Engineer: This site on Protein-L-isoaspartate carboxylmethyltransferase from Microbacterium mixes greasy side chains with charged ones and exposed backbone. How does an antibody Fv cover the first while finding partners for the rest?

Target sequence: MPYRTQAVLQDWLDEFRAEGHEIHAHVALQDGSDGRDTGLVIVRLVNATTEMFMQPIAPGDYHWEITLQARPHDSVIAPDQLDELSAELQRAADLCRFLQEKSAQHDREAESERRPSGSS

Starting Fv: VH: QVQLQESGPGLVKPSETLSLTCTVSGGSIGFYSNSWIRQPPGKGLEWIGYILNPRIRDYNPSLKSRVTISVDTAKNQFSLNLNSVTAADTAVYYCARRHYGFNDRGELEHYIDVWGQGTPVTVSS VL: DIVMTQSPLSLPVTPGEPASMSCRSSQSLSASGGIDFFDWYLQKPGQSPQLLIYLAKNRYSGVSDRFSGSGSGTNFTLKISRVEAEDVGVYYCMQDLNWIFTFGPGTKVDIK

Predicted starting complex, target first:
Amino acid sequence: MPYRTQAVLQDWLDEFRAEGHEIHAHVALQDGSDGRDTGLVIVRLVNATTEMFMQPIAPGDYHWEITLQARPHDSVIAPDQLDELSAELQRAADLCRFLQEKSAQHDREAESERRPSGSS
Amino acid sequence: QVQLQESGPGLVKPSETLSLTCTVSGGSIGFYSNSWIRQPPGKGLEWIGYILNPRIRDYNPSLKSRVTISVDTAKNQFSLNLNSVTAADTAVYYCARRHYGFNDRGELEHYIDVWGQGTPVTVSS
Amino acid sequence: DIVMTQSPLSLPVTPGEPASMSCRSSQSLSASGGIDFFDWYLQKPGQSPQLLIYLAKNRYSGVSDRFSGSGSGTNFTLKISRVEAEDVGVYYCMQDLNWIFTFGPGTKVDIK
Repeated sequence: MPYRTQAVLQDWLDEFRAEGHEIHAHVALQDGSDGRDTGLVIVRLVNATTEMFMQPIAPGDYHWEITLQARPHDSVIAPDQLDELSAELQRAADLCRFLQEKSAQHDREAESERRPSGSS
Repeated sequence: QVQLQESGPGLVKPSETLSLTCTVSGGSIGFYSNSWIRQPPGKGLEWIGYILNPRIRDYNPSLKSRVTISVDTAKNQFSLNLNSVTAADTAVYYCARRHYGFNDRGELEHYIDVWGQGTPVTVSS
Repeated sequence: DIVMTQSPLSLPVTPGEPASMSCRSSQSLSASGGIDFFDWYLQKPGQSPQLLIYLAKNRYSGVSDRFSGSGSGTNFTLKISRVEAEDVGVYYCMQDLNWIFTFGPGTKVDIK
């Protein structure tokens, strides 16, 4: 099973939103069958048509990366749409940094639990 | 012209696995969210799940424990496996493609634009 | 889960007259920018469903201007200004807010 499960990621996304951040995001199912230890977080954009998703760079890594899926065609948008897209991208970057921070904290807590105090 | 075509057995025994394949022709399977949708006889449409790529997929919560959707980009196909079927799984099964783009006026387009013709599946002993 | 309900479930119509049907969602389908992730589909007898209206109010290419969609948030309406015989079938609303699609139960339109 993924180390950072769909339920864990959903809790983190809910916390991010509770802090007043508006974002159209979804935690995708990931059952670990692809060799990854964390589910995906997908962000829906309304001023661009690329699928945007984020996950840790590698299994066991708490650093996250964002993927903008390749598109077969150009997108042509007006300047006001570009301004709104810039705001959407900023919110996605903020979410990614938040998830990265939560992942680092989660890893430290998991490591402390694996090293019982009795062994010292 | 993009076309979707379902294929697979029309008859499946109870407790076995239903396996269907959707073949995409006239376009690439990539860049689209692809779904399976079913319709029991005389009833409405029920979404089963989607796959965008091997890492991005999700399923209807009521079916999630029995469903796997997979994609083979080399064959331009995506597939449905539904485990432990019962008579309640008798339906016409559709594959469908979701469009996500802008029109030439810059307005967002987001909808299911292509449906397969549907393949009837009966679960019977 | 977002539950979609439709009213009426059965709608007998007279050709040449207007028709109207509604769909309600259990939670708002609006995203930022005022975009409602809500569509209308028509399934004619013996056919696959076909798109009519996307994002609440936009007619799909080739759909007659007799069809119009309206509403936002949790309440949506589809209107046919003048019903024609080819409009017979089942009209489904659908939401796609959270990548988990939900269809309504359908409004069956038949000629009286």

Analyst: The structures and binding outcomes we discuss are computed, and none has been measured. Numbering runs sequentially along each chain. HC and LC mark the antibody's heavy and light chains, and unmarked residues belong to the target.

Engineer: What happens with HC F31->W in CDR-H1 and HC R98->D in CDR-H3?

Analyst: Computed binding goes down. Tryptophan keeps P72 and hydrogen-bonds to R71 through the backbone, but gives up phenylalanine's packing on A70 and R71. Aspartate removes a like charge near R44 yet finds no steady partner. Either substitution could be responsible.

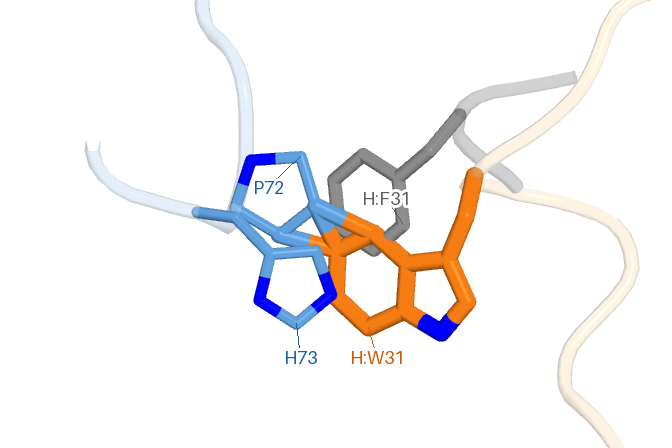
HC F31->W near P72 and H73, with the old side chain gray, the new one orange and target residues blue. Here and below, any dashes link polar atoms that lie close in one sampled model; the text follows the consensus of the predictions, so the two can differ.

Engineer: And HC R57->Q in CDR-H2 with LC F37->M in CDR-L1?

Analyst: Computed binding falls sharply. The arginine originally hydrogen-bonds to S33, and the phenylalanine rests against H24 and R44. The variant has no reliable predicted pose, so its contacts cannot explain the drop.

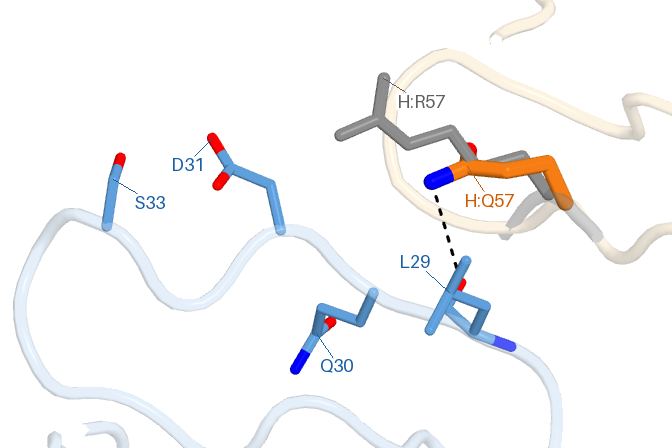
HC R57->Q with L29, Q30, D31 and S33.

Engineer: What about HC F31->L with HC G106->A in CDR-H3?

Analyst: Computed binding holds about level. Leucine retains R71 and P72 but loses A70. Alanine keeps glycine's backbone hydrogen bond to Q81 and adds packing on I77. The starting design remains the current lead.

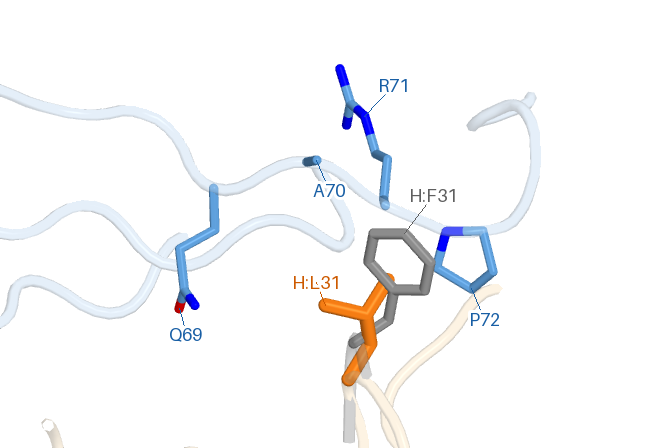
HC F31->L with Q69, A70, R71 and P72.

Engineer: How does HC D58->T in CDR-H2 fare?

Analyst: Computed binding is essentially unchanged. Aspartate hydrogen-bonds to H26 and lies against L29, whereas threonine only grazes H26. New contacts elsewhere, including HC R55 with Q30, may compensate. The substitution is not kept.

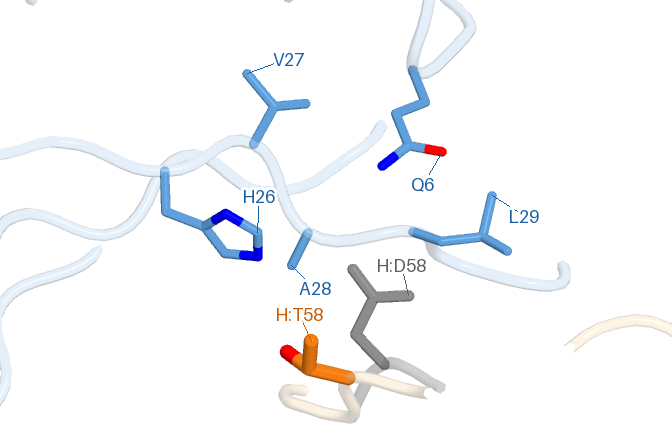
HC D58->T with Q6, H26, A28 and L29.

Engineer: What comes of HC Y100->Q and HC G106->L, both in CDR-H3?

Analyst: Computed binding goes up, making this the current lead. Glutamine preserves tyrosine's hydrogen bonds to the backbone of L45 and A48, though not its packing on T49 and E51. Leucine keeps the Q81 bond and spreads over V76, I77 and A78. Covering that nonpolar patch plausibly helps, but this step does not separate the substitutions.

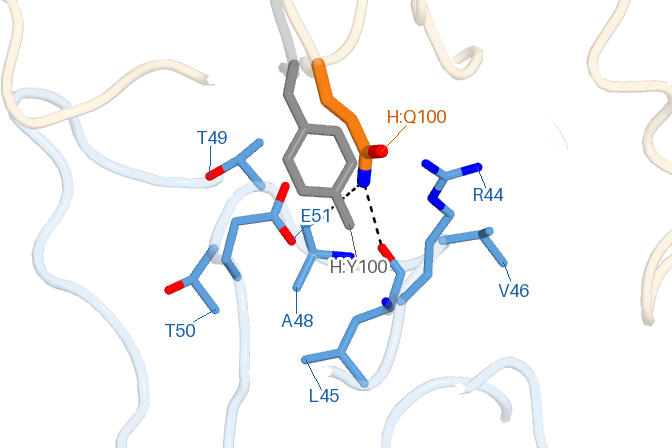
HC Y100->Q with L45, A48, T49 and E51.

Engineer: Next, HC Q100->S with LC W99->F in CDR-L3?

Analyst: That pair lowers computed binding. Serine touches T49 but seems too short for glutamine's backbone partners. Tryptophan spans H24 to H26 and I42 to R44, while the smaller phenylalanine retains only I42 and R44 and adds E51. Both losses could matter.

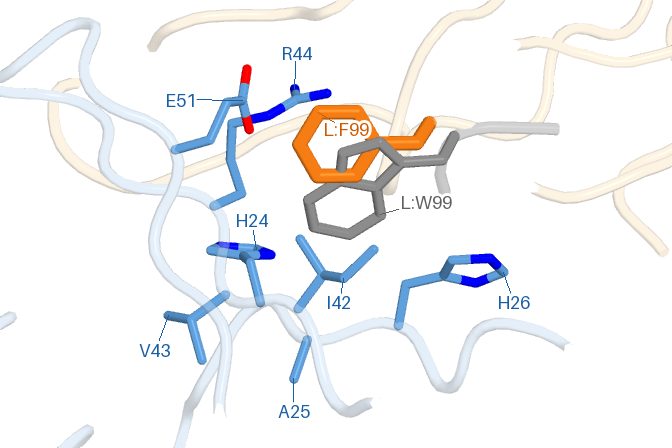
LC W99->F with H24, H26, I42, R44 and E51.

Engineer: What does HC G101->I do in CDR-H3?

Analyst: Computed binding goes down steeply. Like glycine, isoleucine merely brushes T49, while HC F31 loses R71, HC L52 loses E51, and HC Q100 loses its bond to L45. A bulky nonpolar group may disturb the loop without offering anything in return.

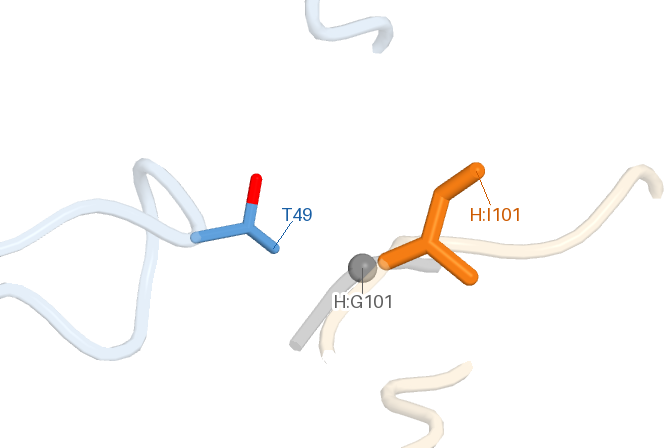
HC G101->I beside T49.

Engineer: And HC G101->Y together with HC Y59->I in CDR-H2?

Analyst: The result is a large drop in computed binding. The new tyrosine hardly reaches T49, and isoleucine gives up the old ring's packing on L29. HC L108 also leaves V46. Bulk at HC 101 is a suspect, though not isolated here.

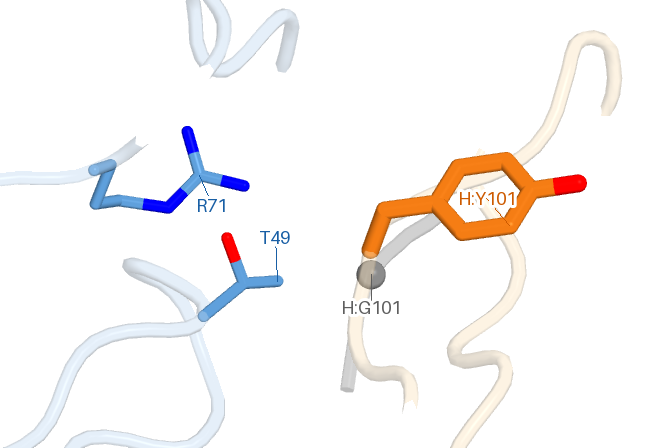
HC G101->Y with T49 and R71.

Engineer: How about HC R55->W in CDR-H2 and HC L108->I in CDR-H3?

Analyst: Computed binding declines. Arginine, despite lying near the positive R36, packs against F53 and hydrogen-bonds to Q55. Tryptophan only skims L29, Q30 and D31. Isoleucine keeps leucine's V46 contact, but HC Q100 loses its bonds to the target backbone, so the cost may be shared.

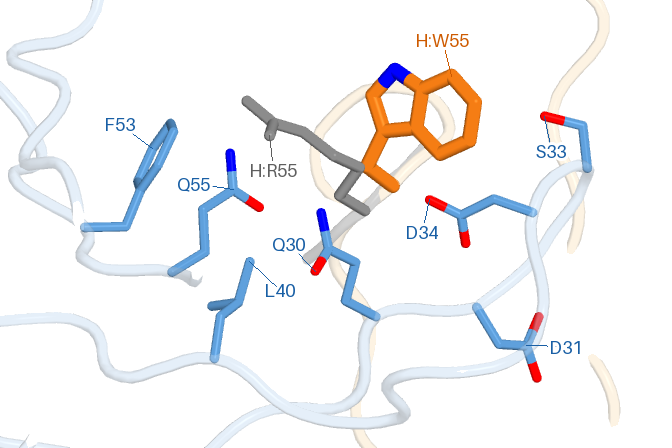
HC R55->W with Q30, D31, F53 and Q55.

Engineer: What follows from HC P54->H in CDR-H2?

Analyst: Computed binding rises, and this becomes the current lead. Neither residue contacts the target steadily. However, HC N53 now packs against F53, HC R55 bonds to Q30 and no longer sits near R36, and HC R57 forms a salt bridge with D31. Replacing the rigid proline may let the loop settle differently.

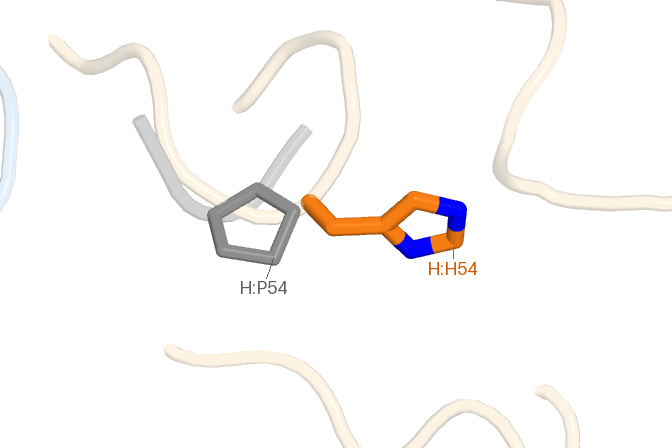
HC P54->H, with no target residue near enough to draw.

Engineer: Then HC R57->L with HC Y59->T?

Analyst: Computed binding barely moves, so the current lead stays. Leucine loses the D31 salt bridge but keeps the backbone-to-backbone hydrogen bond with L29 and packs against that residue. This may offset threonine's loss of the tyrosine's contact with L29.

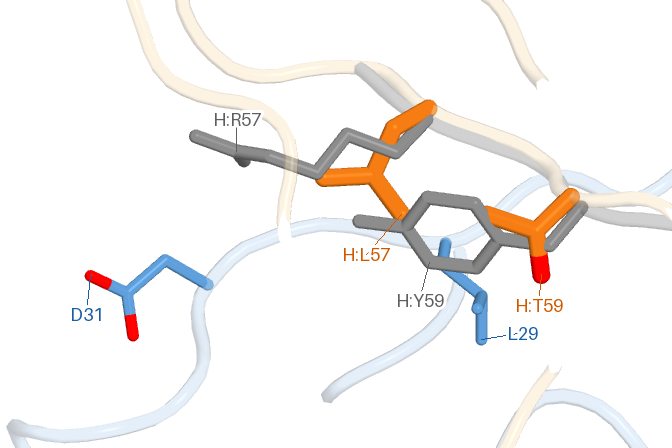
HC R57->L and HC Y59->T with L29 and D31.

Engineer: What about HC R98->N alone?

Analyst: Computed binding goes down. In the current lead, this arginine sits near R44 but also forms a salt bridge with E51. Asparagine holds neither, which suggests the attraction is worth more than the repulsion costs.

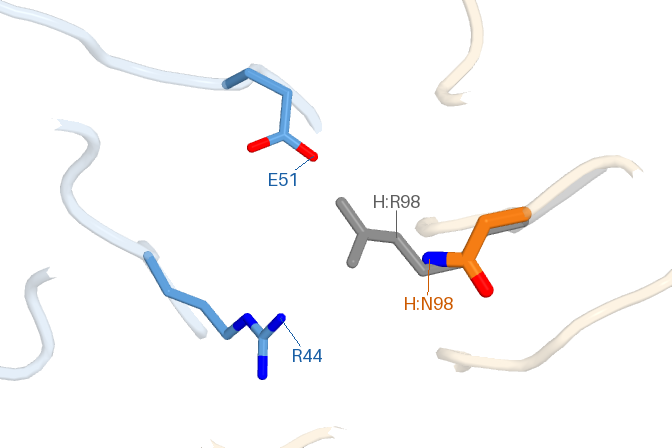
HC R98->N with R44 and E51.

Engineer: And LC F37->V?

Analyst: It reduces computed binding. The ring lies across H24, R44 and V46, whereas valine scarcely meets R44, and the backbone bond from LC L97 to H24 disappears. This surface seems to need more reach than valine offers.

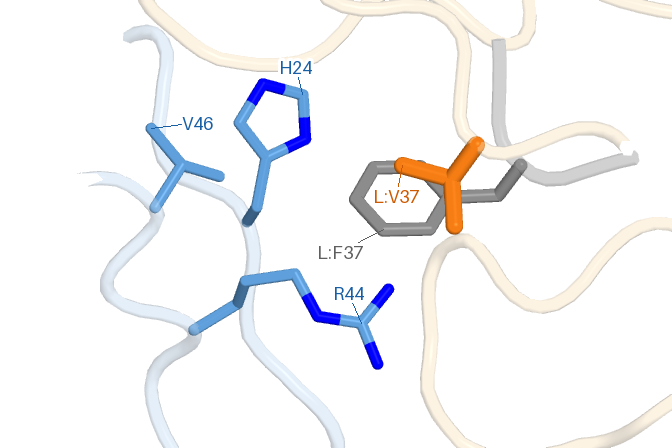
LC F37->V with H24, R44 and V46.

Engineer: What happens with HC G101->D and LC I100->L in CDR-L3?

Analyst: Computed binding goes up, and both are kept. Where glycine only brushes T49, aspartate hydrogen-bonds to H73, and neighboring HC Q100 gains a backbone bond to R71. Leucine packs against H26 just as isoleucine does. A small polar group may suit HC 101 better than a bulky one, although the credit belongs to the pair.

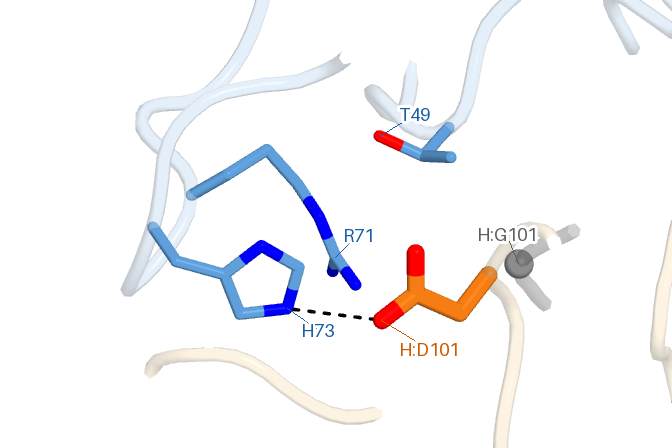
HC G101->D with T49, R71 and H73.

Engineer: Which design is best overall?

Analyst: This one, with computed binding far above the start and a confidently predicted interface. It carries HC P54->H, HC Y100->Q, HC G101->D, HC G106->L and LC I100->L.

Final Fv: VH: QVQLQESGPGLVKPSETLSLTCTVSGGSIGFYSNSWIRQPPGKGLEWIGYILNHRIRDYNPSLKSRVTISVDTAKNQFSLNLNSVTAADTAVYYCARRHQDFNDRLELEHYIDVWGQGTPVTVSS VL: DIVMTQSPLSLPVTPGEPASMSCRSSQSLSASGGIDFFDWYLQKPGQSPQLLIYLAKNRYSGVSDRFSGSGSGTNFTLKISRVEAEDVGVYYCMQDLNWLFTFGPGTKVDIK

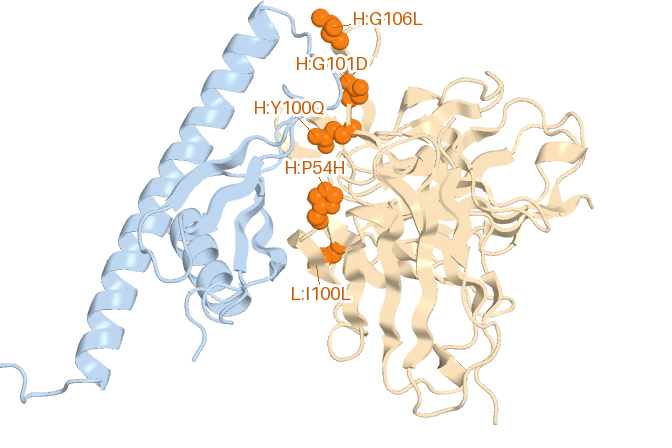
The final complex, with the target pale blue, the binder pale orange and changed side chains as orange spheres.

Engineer: So what does this target want from a binder?

Analyst: The predictions favor broad aromatics at LC 37 and LC 99 over the surface around H24 and R44, and leucine at HC 106 against V76 to A78. They favor arginine at HC 98 for E51 and at HC 55 for Q30 and Q55, glutamine at HC 100, aspartate at HC 101 for H73, and histidine over proline at HC 54. Several of these preferences rest on paired substitutions. HC F102 on N47 to T49 and LC D96 on R44 also carry the modelled interface, though neither is varied.

The predictions argue against shrinking those light-chain aromatics, placing bulky hydrophobic groups at HC 101, or removing an arginine just because a like charge is nearby.